The target is a bacterial protein annotated as argininosuccinate lyase, and the sequence used here may cover only one domain of it.

Target sequence: MRMKLLAGGMLLTLAAPALAENWDFVLVNKTGKTIKMVEVSVAGSGDWKKDKREEDQGPGTIKPGDDYTVHFEKDPKVCKYDVRMTFEGDETPIIWTGFDTCKFAFGDFALNGGTPSVKGT

Its site is built mostly from strands and loops. The strands present nonpolar Val26 and Phe106 along with acidic Asp67 and Asp108. One loop carries the acidic pair Glu54 and Asp56, and another includes Thr101 through Phe104.

The binder is a helical minibinder of 94 residues.

Starting sequence: SNMSKEDEEFIDSNMKRKLDFLIKQKDRILKKKKEGETIESIIRKAFAEQRSKVRNMVDSIAEESPDGSMKNVTDEDLDKIKEKYVQEALKEFQ

Predicted structure:
């Protein structure tokens, strides 16, 4: 008989943070496209991490003109991050480089003729 | 207290954008409110976070600015503007 002891039901599900106040910056979708995925990397590192999706931010996409709170594991010594977005209907991601997360709370992420631009506030 | 008018307007507009964002998120915030939290505590935490980012922005601009922008912005200056918008947010959430 195989012994499968110690499966002791101490599997705890931790509730996600309940409040939007715990974001690192607000992404404002000015691209004209529906965003399907957001990733963040220390600027130039290429070590992409998905944002920590909060269940209460609605569906998994960000429509044009919508705000989205981006949560990520921020190194407190690092200010500049690259933001990578994947859009509905297009598997090729687009990258905004060097967004200063220490300086700005809001980023207006746009495409000008397909060229990424961001205005921080 | 020696903050220029231009610096004050820049900081004020930044805090106003935070206010406008919180008002836009009001229904979501109220839905997510935990037992034991107050509306005031939620608003004050949000503006404390914004104030921290504004402090960093001010310091960065002051370090890099050849024209003296942001060099005279004190913590008291930031706290006064923050508190103005905290009170405005409290009114909007009642």
């Amino acid at each position: 008989m195989r012994m499968k002891l110690l499966a002791g039901g101490m599997l705890l599900t931790l509730a996600a943070p309940a409040l939007a106040e715990n974001w690192d910056f607000v992404l404002v979708n000015k691209t004209g496209k529906t965003i399907k995925m957001v990733e963040v990397s220390v600027a130039g590192s290429g070590d992409w991490k998905k944002d920590k999706r909060e269940e209460d931010q609605g569906p998994g996409t960000i429509k044009p003109g919508d705000d989205y709170t981006v949560h990520f594991e921020k190194d407190p010594k690092v200010c500049k991050y690259d933001v990578r977005m994947t859009f509905e209907g297009d598997e090729t991601p687009i990258i905004w480089t060097g967004f200063d997360t220490c300086k700005f709370a809001f980023g207006d992420f746009a495409l000008n003729g397909g060229t990424p631009s961001v205005k921080g506030t | 207290s020696n903050m220029s008018k231009e610096d004050e307007e820049f900081i004020d507009s930044n805090m106003k954008r935070k206010l406008d964002f919180l008002i836009k998120q009001k229904d979501r915030i109220l839905k997510k409110k935990k037992e034991g939290e107050t509306i005031e505590s939620i608003i004050r935490k949000a503006f404390a976070e914004q104030r921290s980012k504004v402090r960093n922005m001010v310091d960065s601009i002051a370090e890099e600015s050849p024209d003296g922008s942001m060099k005279n912005v004190t913590d008291e200056d930031l706290d006064k503007i923050k508190e103005k918008y905290v009170q405005e947010a409290l009114k909007e959430f009642q």

All structures here are computed, and each verdict on binding is a prediction from a score of the modeled interface, not a measurement. Each trial edits the current lead, the best design so far, and is compared with it.

## Trial 1: L22I and M57D

With L22I and M57D, the variant is far inferior by the score. Binder Leu22, in helix 1, has no steady contact with the target, while Met57, in helix 2, rests against target Lys103. Aspartate might seem a natural partner for that lysine, but charged groups are costly to withdraw from water. The variant cannot be placed reliably on the target, so this explanation is tentative and neither edit can be blamed alone.

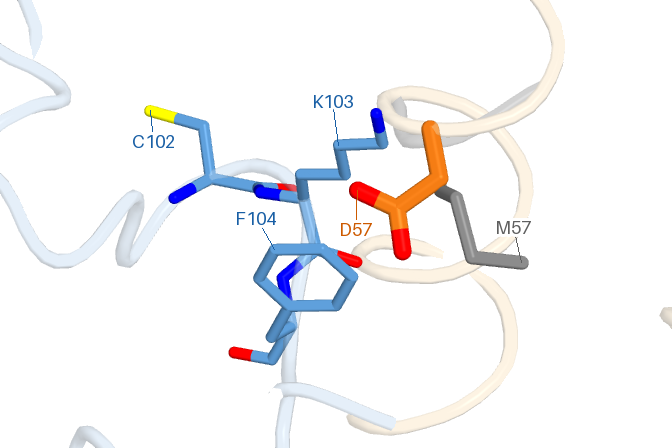
M57D, overlaid on the earlier pose near target Cys102, Lys103 and Phe104, with the old side chain gray, the new one orange and target residues blue. The close-ups each come from a single predicted structure, whose polar contacts are dashed; the discussion ignores those that don't recur across predictions.

## Trial 2: K32L and N56F

The pair K32L and N56F is inferior by the score. Binder Lys32, in helix 1, forms a salt bridge with target Glu54 and lies against Asp56, while binder Asn56, in helix 2, only grazes target Cys102. Leucine cannot keep the salt bridge, a plausible cost beside an acidic loop. No dependable model of the complex emerges to show what the phenylalanine does.

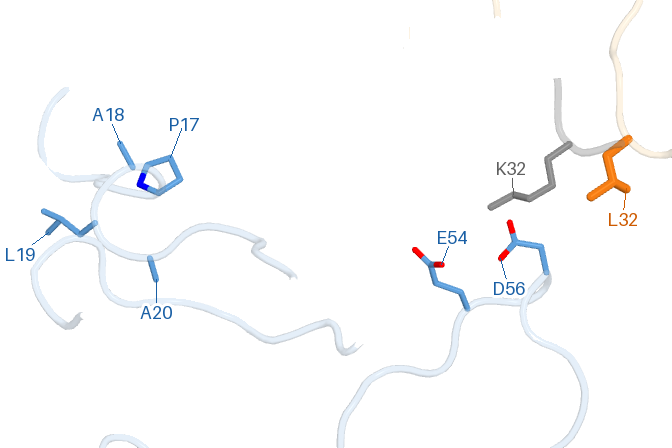
K32L, shown with target Leu19, Glu54 and Asp56.

## Trial 3: F21W and E37P

F21W with E37P gives an inferior design by the score. Binder Phe21, in helix 1, sits against target Val26, Asp67 and Phe106, whereas binder Glu37 lies in a loop with no lasting target contact. Tryptophan may be too large for the space, or proline may distort the loop. The variant's placement is too uncertain to decide between them.

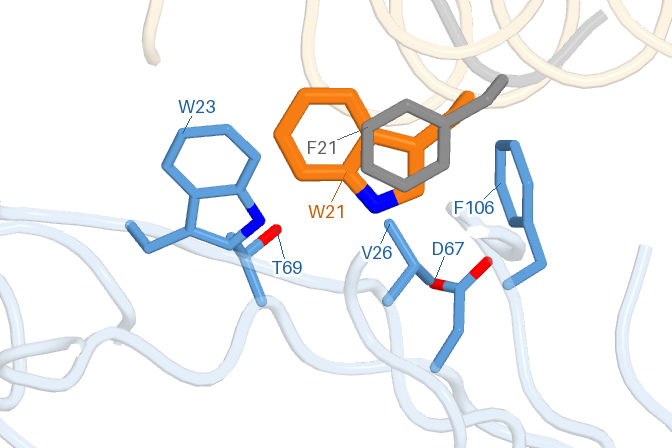
F21W among target Val26, Asp67 and Phe106.

## Trial 4: R28K, K53V and M57E

Combining R28K, K53V and M57E leaves the design far inferior by the score. Binder Arg28, in helix 1, pairs with both Glu54 and Asp56 of the target. Binder Lys53, in helix 2, donates a hydrogen bond to the backbone of target Asp24. Lysine spans two acids less readily than arginine, a valine side chain cannot donate that bond, and glutamate puts a charge at position 57. Any of these could matter, and the modeling settles on no clear arrangement.

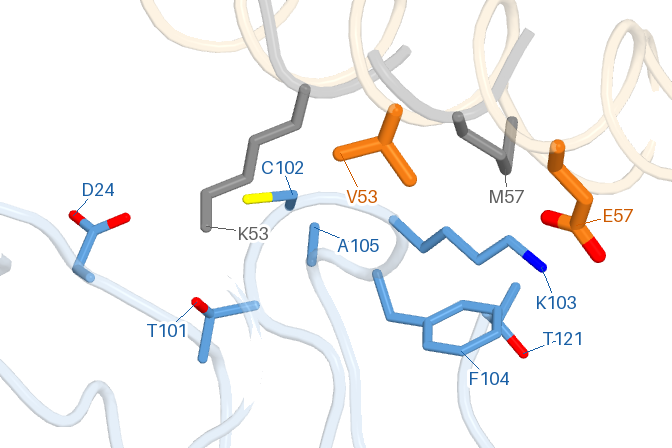
K53V and M57E, with target Asp24 and Thr101 through Ala105.

## Trial 5: M57A

M57A alone is far superior by the score, and this variant becomes the current lead. The alanine still touches target Lys103, as methionine did. Elsewhere, binder Lys53 gains contact with target Cys102 and Lys103, and now hydrogen bonds to the backbone of Thr101 and Phe104. Binder Asn14 also comes to rest on target Thr121.

The likely lesson is that methionine is too bulky here. Alanine, small and well suited to a helix, appears to let neighboring residues settle closer to the target.

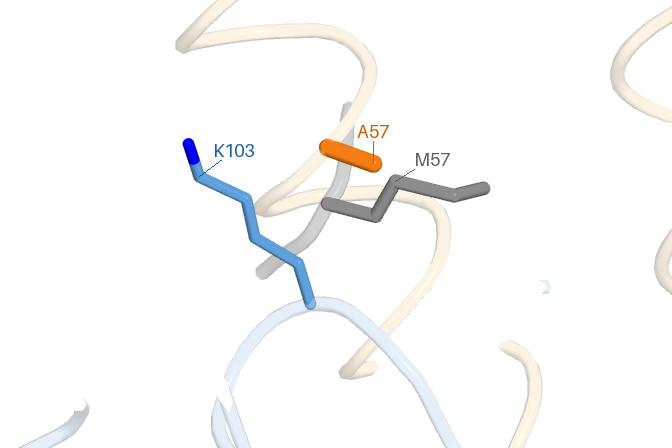
M57A beside target Lys103.

## Trial 6: K53I

K53I proves far inferior by the score. Isoleucine keeps contact with target Lys103, Phe104 and Ala105, but loses Cys102 and the backbone hydrogen bonds. The binder shifts, and its Asn56 parts from target Lys103. This single edit shows that Lys53 matters, probably because its long chain delivers an amino group to backbone carbonyls that a nonpolar side chain cannot satisfy.

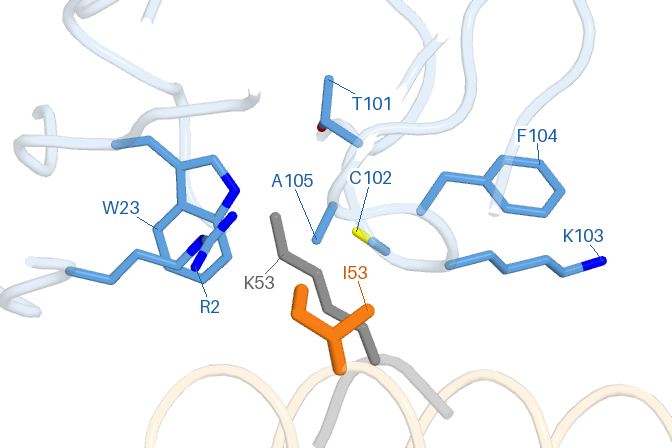
K53I against target Thr101 through Ala105.

## Trial 7: N14Q and K18S

Together, N14Q and K18S in helix 1 are inferior by the score. Glutamine lies against target Thr121 as asparagine did, and serine, like the lysine before it, only brushes target Phe106. These nearly unchanged contacts do not explain the decline.

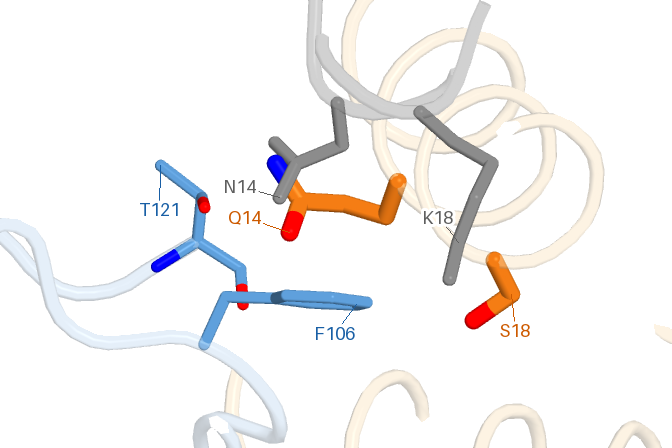
N14Q and K18S, with target Phe106 and Thr121.

## Trial 8: Q25K

Q25K is about level by the score, so the current lead stays. Binder Gln25, in helix 1, scarcely reaches target Asp67, while lysine forms a salt bridge with it. A new ion pair need not bring a gain, and here the attraction may only repay the cost of displacing water and restraining a flexible side chain.

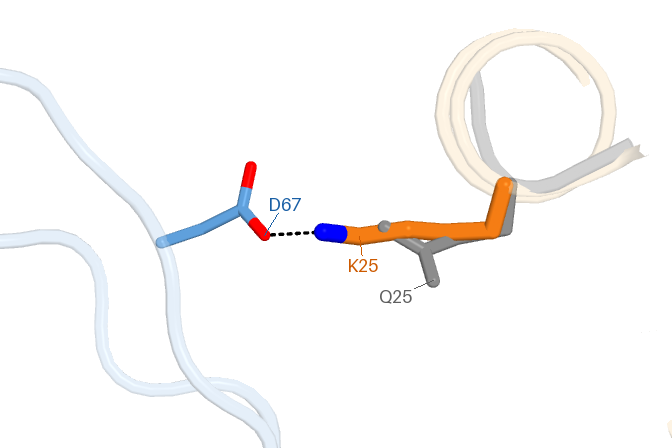
Q25K beside target Asp67.

## Trial 9: Q25F

At the same position, Q25F is far inferior by the score. The ring presses against target Asp67, and the binder moves on the target. Since glutamine and lysine fare about equally, the probable trouble is a bulky nonpolar group covering a carboxylate without offering it a polar partner.

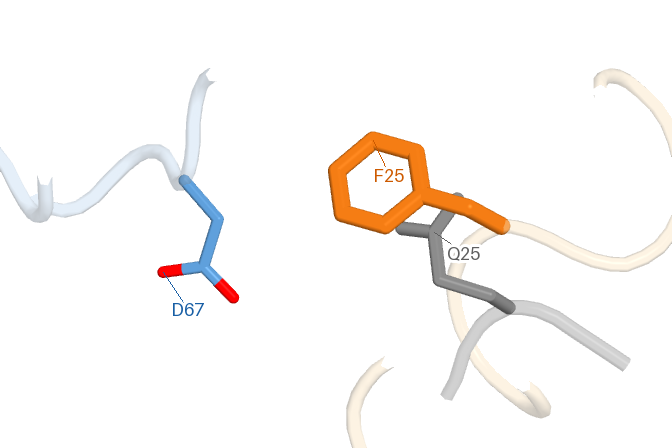
Q25F beside target Asp67.

## Trial 10: K18M and E88K

K18M with E88K leaves the design essentially unchanged by the score, and neither edit is kept. Methionine makes fuller contact with target Phe106 than lysine did, with no evident net benefit. Binder position 88, in helix 3, has no steady target contact with either charge.

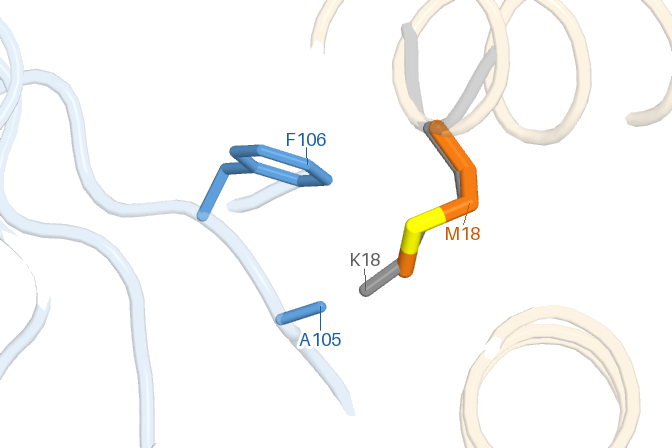
K18M near target Ala105 and Phe106, with the old binder overlaid on the new pose.

## Trial 11: R17K, K18N and R28K

The variant carrying R17K, K18N and R28K is far inferior by the score. Binder Arg17, in helix 1, forms a salt bridge with target Asp108, hydrogen bonds to Thr121 and lies against Phe106. Binder Arg28 pairs with target Glu54 and Asp56, whereas binder Lys18 makes little contact. Lysine preserves arginine's charge but lacks its flat guanidinium group, which can serve several partners at once. That may explain the loss, though the edits are not separated and the complex has no trustworthy model.

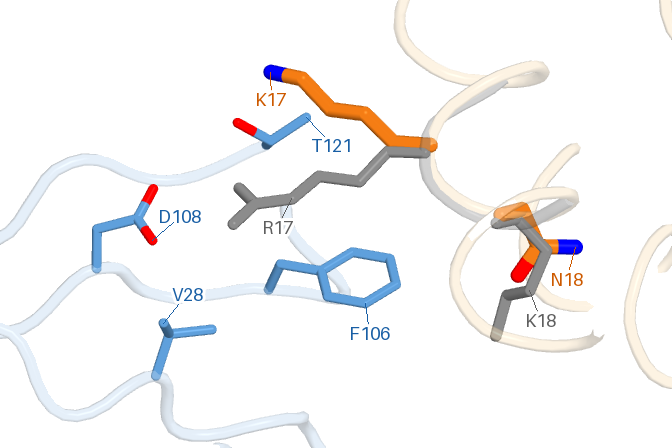
R17K and K18N, overlaid on the earlier pose near target Phe106, Asp108 and Thr121.

## Trial 12: K53Y, V54L and A57G

Editing helix 2 with K53Y, V54L and A57G yields a far inferior design by the score. In the current lead all three positions meet target Lys103, although binder Val54 does so only faintly. Tyrosine replaces the slender lysine with a rigid ring, leucine adds bulk, and glycine tends to destabilize helices. These remain possible causes, since the variant's position on the target is unresolved.

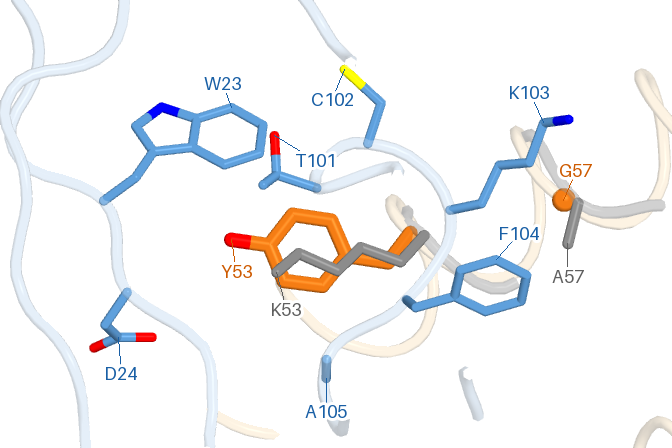
K53Y and A57G, overlaid on the earlier pose beside target Thr101 through Ala105.

## Trial 13: Q25H, K32F and K53I

Q25H, K32F and K53I together come out far inferior by the score. No reliable complex is predicted, but K53I has already caused a large drop alone and may be enough here. Phenylalanine also cannot keep the salt bridges from binder Lys32 to target Glu54 and Asp56. The effect of histidine near target Asp67 is unknown.

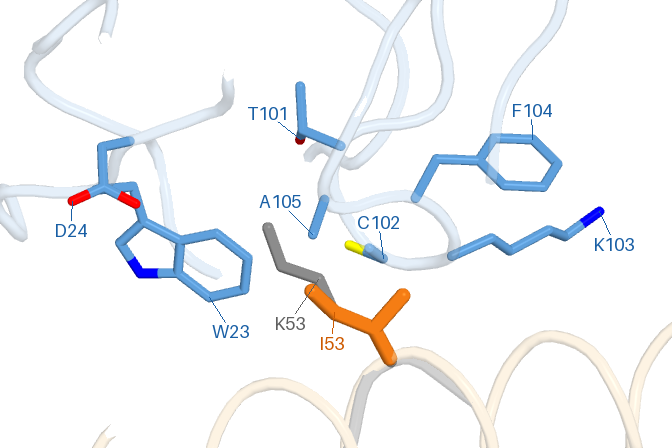
K53I, overlaid on the earlier pose beside target Thr101 through Ala105.

## Trial 14: Q25K, K45S and E49D

With Q25K, K45S and E49D, the design is superior by the score, and all three edits pass into the current lead. The binder shifts, and its Lys25 pairs with target Asp67. In helix 2, Ser45 hydrogen bonds to the backbone of target Leu19, where lysine had no steady contact. Binder Glu49 had been close to the like charge of target Asp24, while the shorter Asp49 just skims target Ala105.

Because Q25K alone made little difference, the gain plausibly involves the new hydrogen bond, reduced repulsion, or the edits working together.

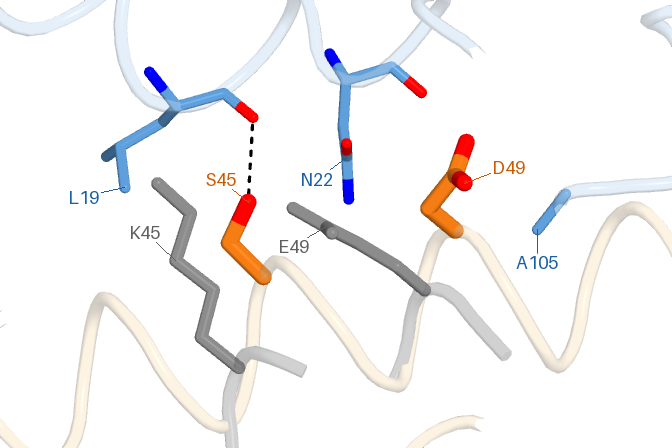
E49D and K45S, with target Leu19, Asn22 and Ala105.

## Trial 15: F10Y and S45L

Adding F10Y and S45L produces a superior design by the score, which becomes the current lead. Binder Leu45 trades serine's hydrogen bond for packing against target Thr13 and Ala16, whose methyl groups suit a nonpolar partner. Binder Tyr10 lightly touches target Phe104, where phenylalanine had no lasting contact. Leucine makes the more visible change, but neither edit is tested alone.

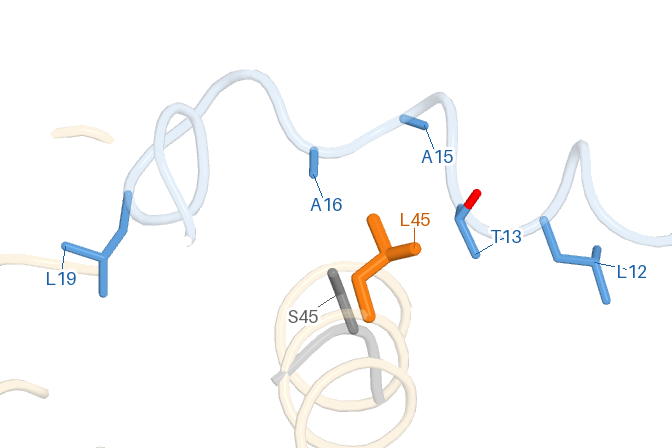
S45L near target Thr13, Ala16 and Leu19.

## Trial 16: K18L and K53G

The combination of K18L and K53G is far inferior by the score. Binder Lys18 by now rests on target Phe106, which leucine hardly reaches. Glycine gives up the hydrogen bond to target Thr101 and nearly all the packing along Cys102 through Ala105. Other contacts rearrange, with binder Phe21 gaining target Thr69 and binder Ser60 losing target Lys103, among other changes. Given the result for K53I, removing Lys53 is the likelier main cause.

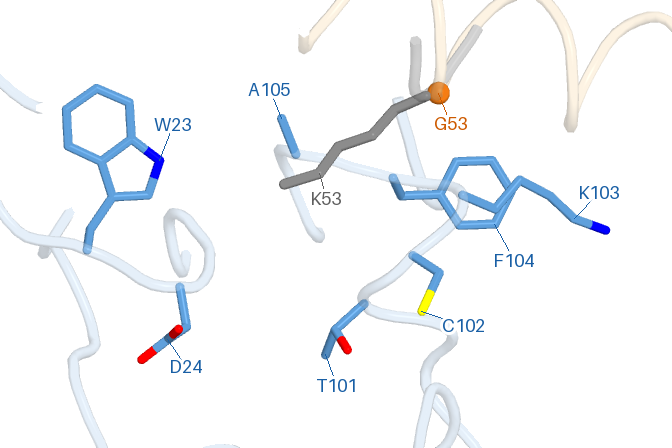
K53G beside target Thr101 through Ala105.

## The final design

The best design is that of trial 15, carrying F10Y, Q25K, K45L, E49D and M57A relative to the start. It is far superior to the start by the score, and its interface is predicted with confidence.

Final sequence: SNMSKEDEEYIDSNMKRKLDFLIKKKDRILKKKKEGETIESIIRLAFADQRSKVRNAVDSIAEESPDGSMKNVTDEDLDKIKEKYVQEALKEFQ

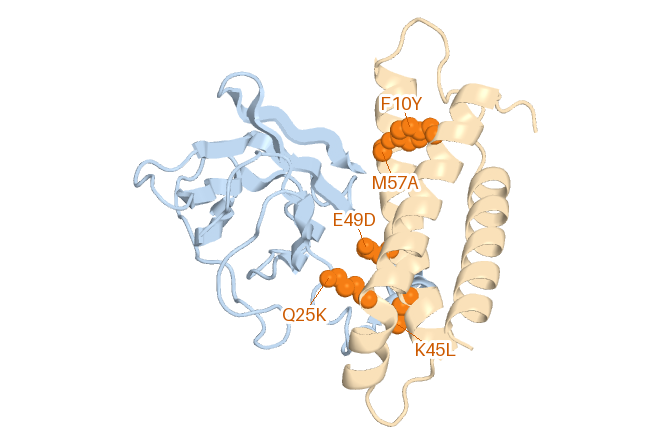
The final complex, with the target pale blue, the binder pale orange and side chains that differ from the start as orange spheres.

## What this target wants from a binder

Along helix 1, the predictions favor positive side chains facing the target's acids. Binder Arg17 meets target Asp108, binder Lys24 and Lys25 meet target Asp67, and binder Arg28 and Lys32 meet target Glu54 and Asp56. Amid these charges, binder Phe21 covers target Val26 and Phe106. Support for keeping positions 17, 21, 28 and 32 comes from contacts and combined edits, while Lys25 alone brings no clear gain.

On helix 2, the clearest predicted preferences are lysine at 53, reaching the backbone of target Thr101, and a small alanine at 57. Leucine at 45 and the shorter acid, aspartate, at 49 belong to favored combinations.

The predictions argue most directly against replacing binder Lys53, restoring methionine's bulk at 57, or putting phenylalanine at 25. More tentatively, they discourage acids or glycine at 57, nonpolar residues at 32, tryptophan at 21, and lysine in place of the arginines at 17 and 28.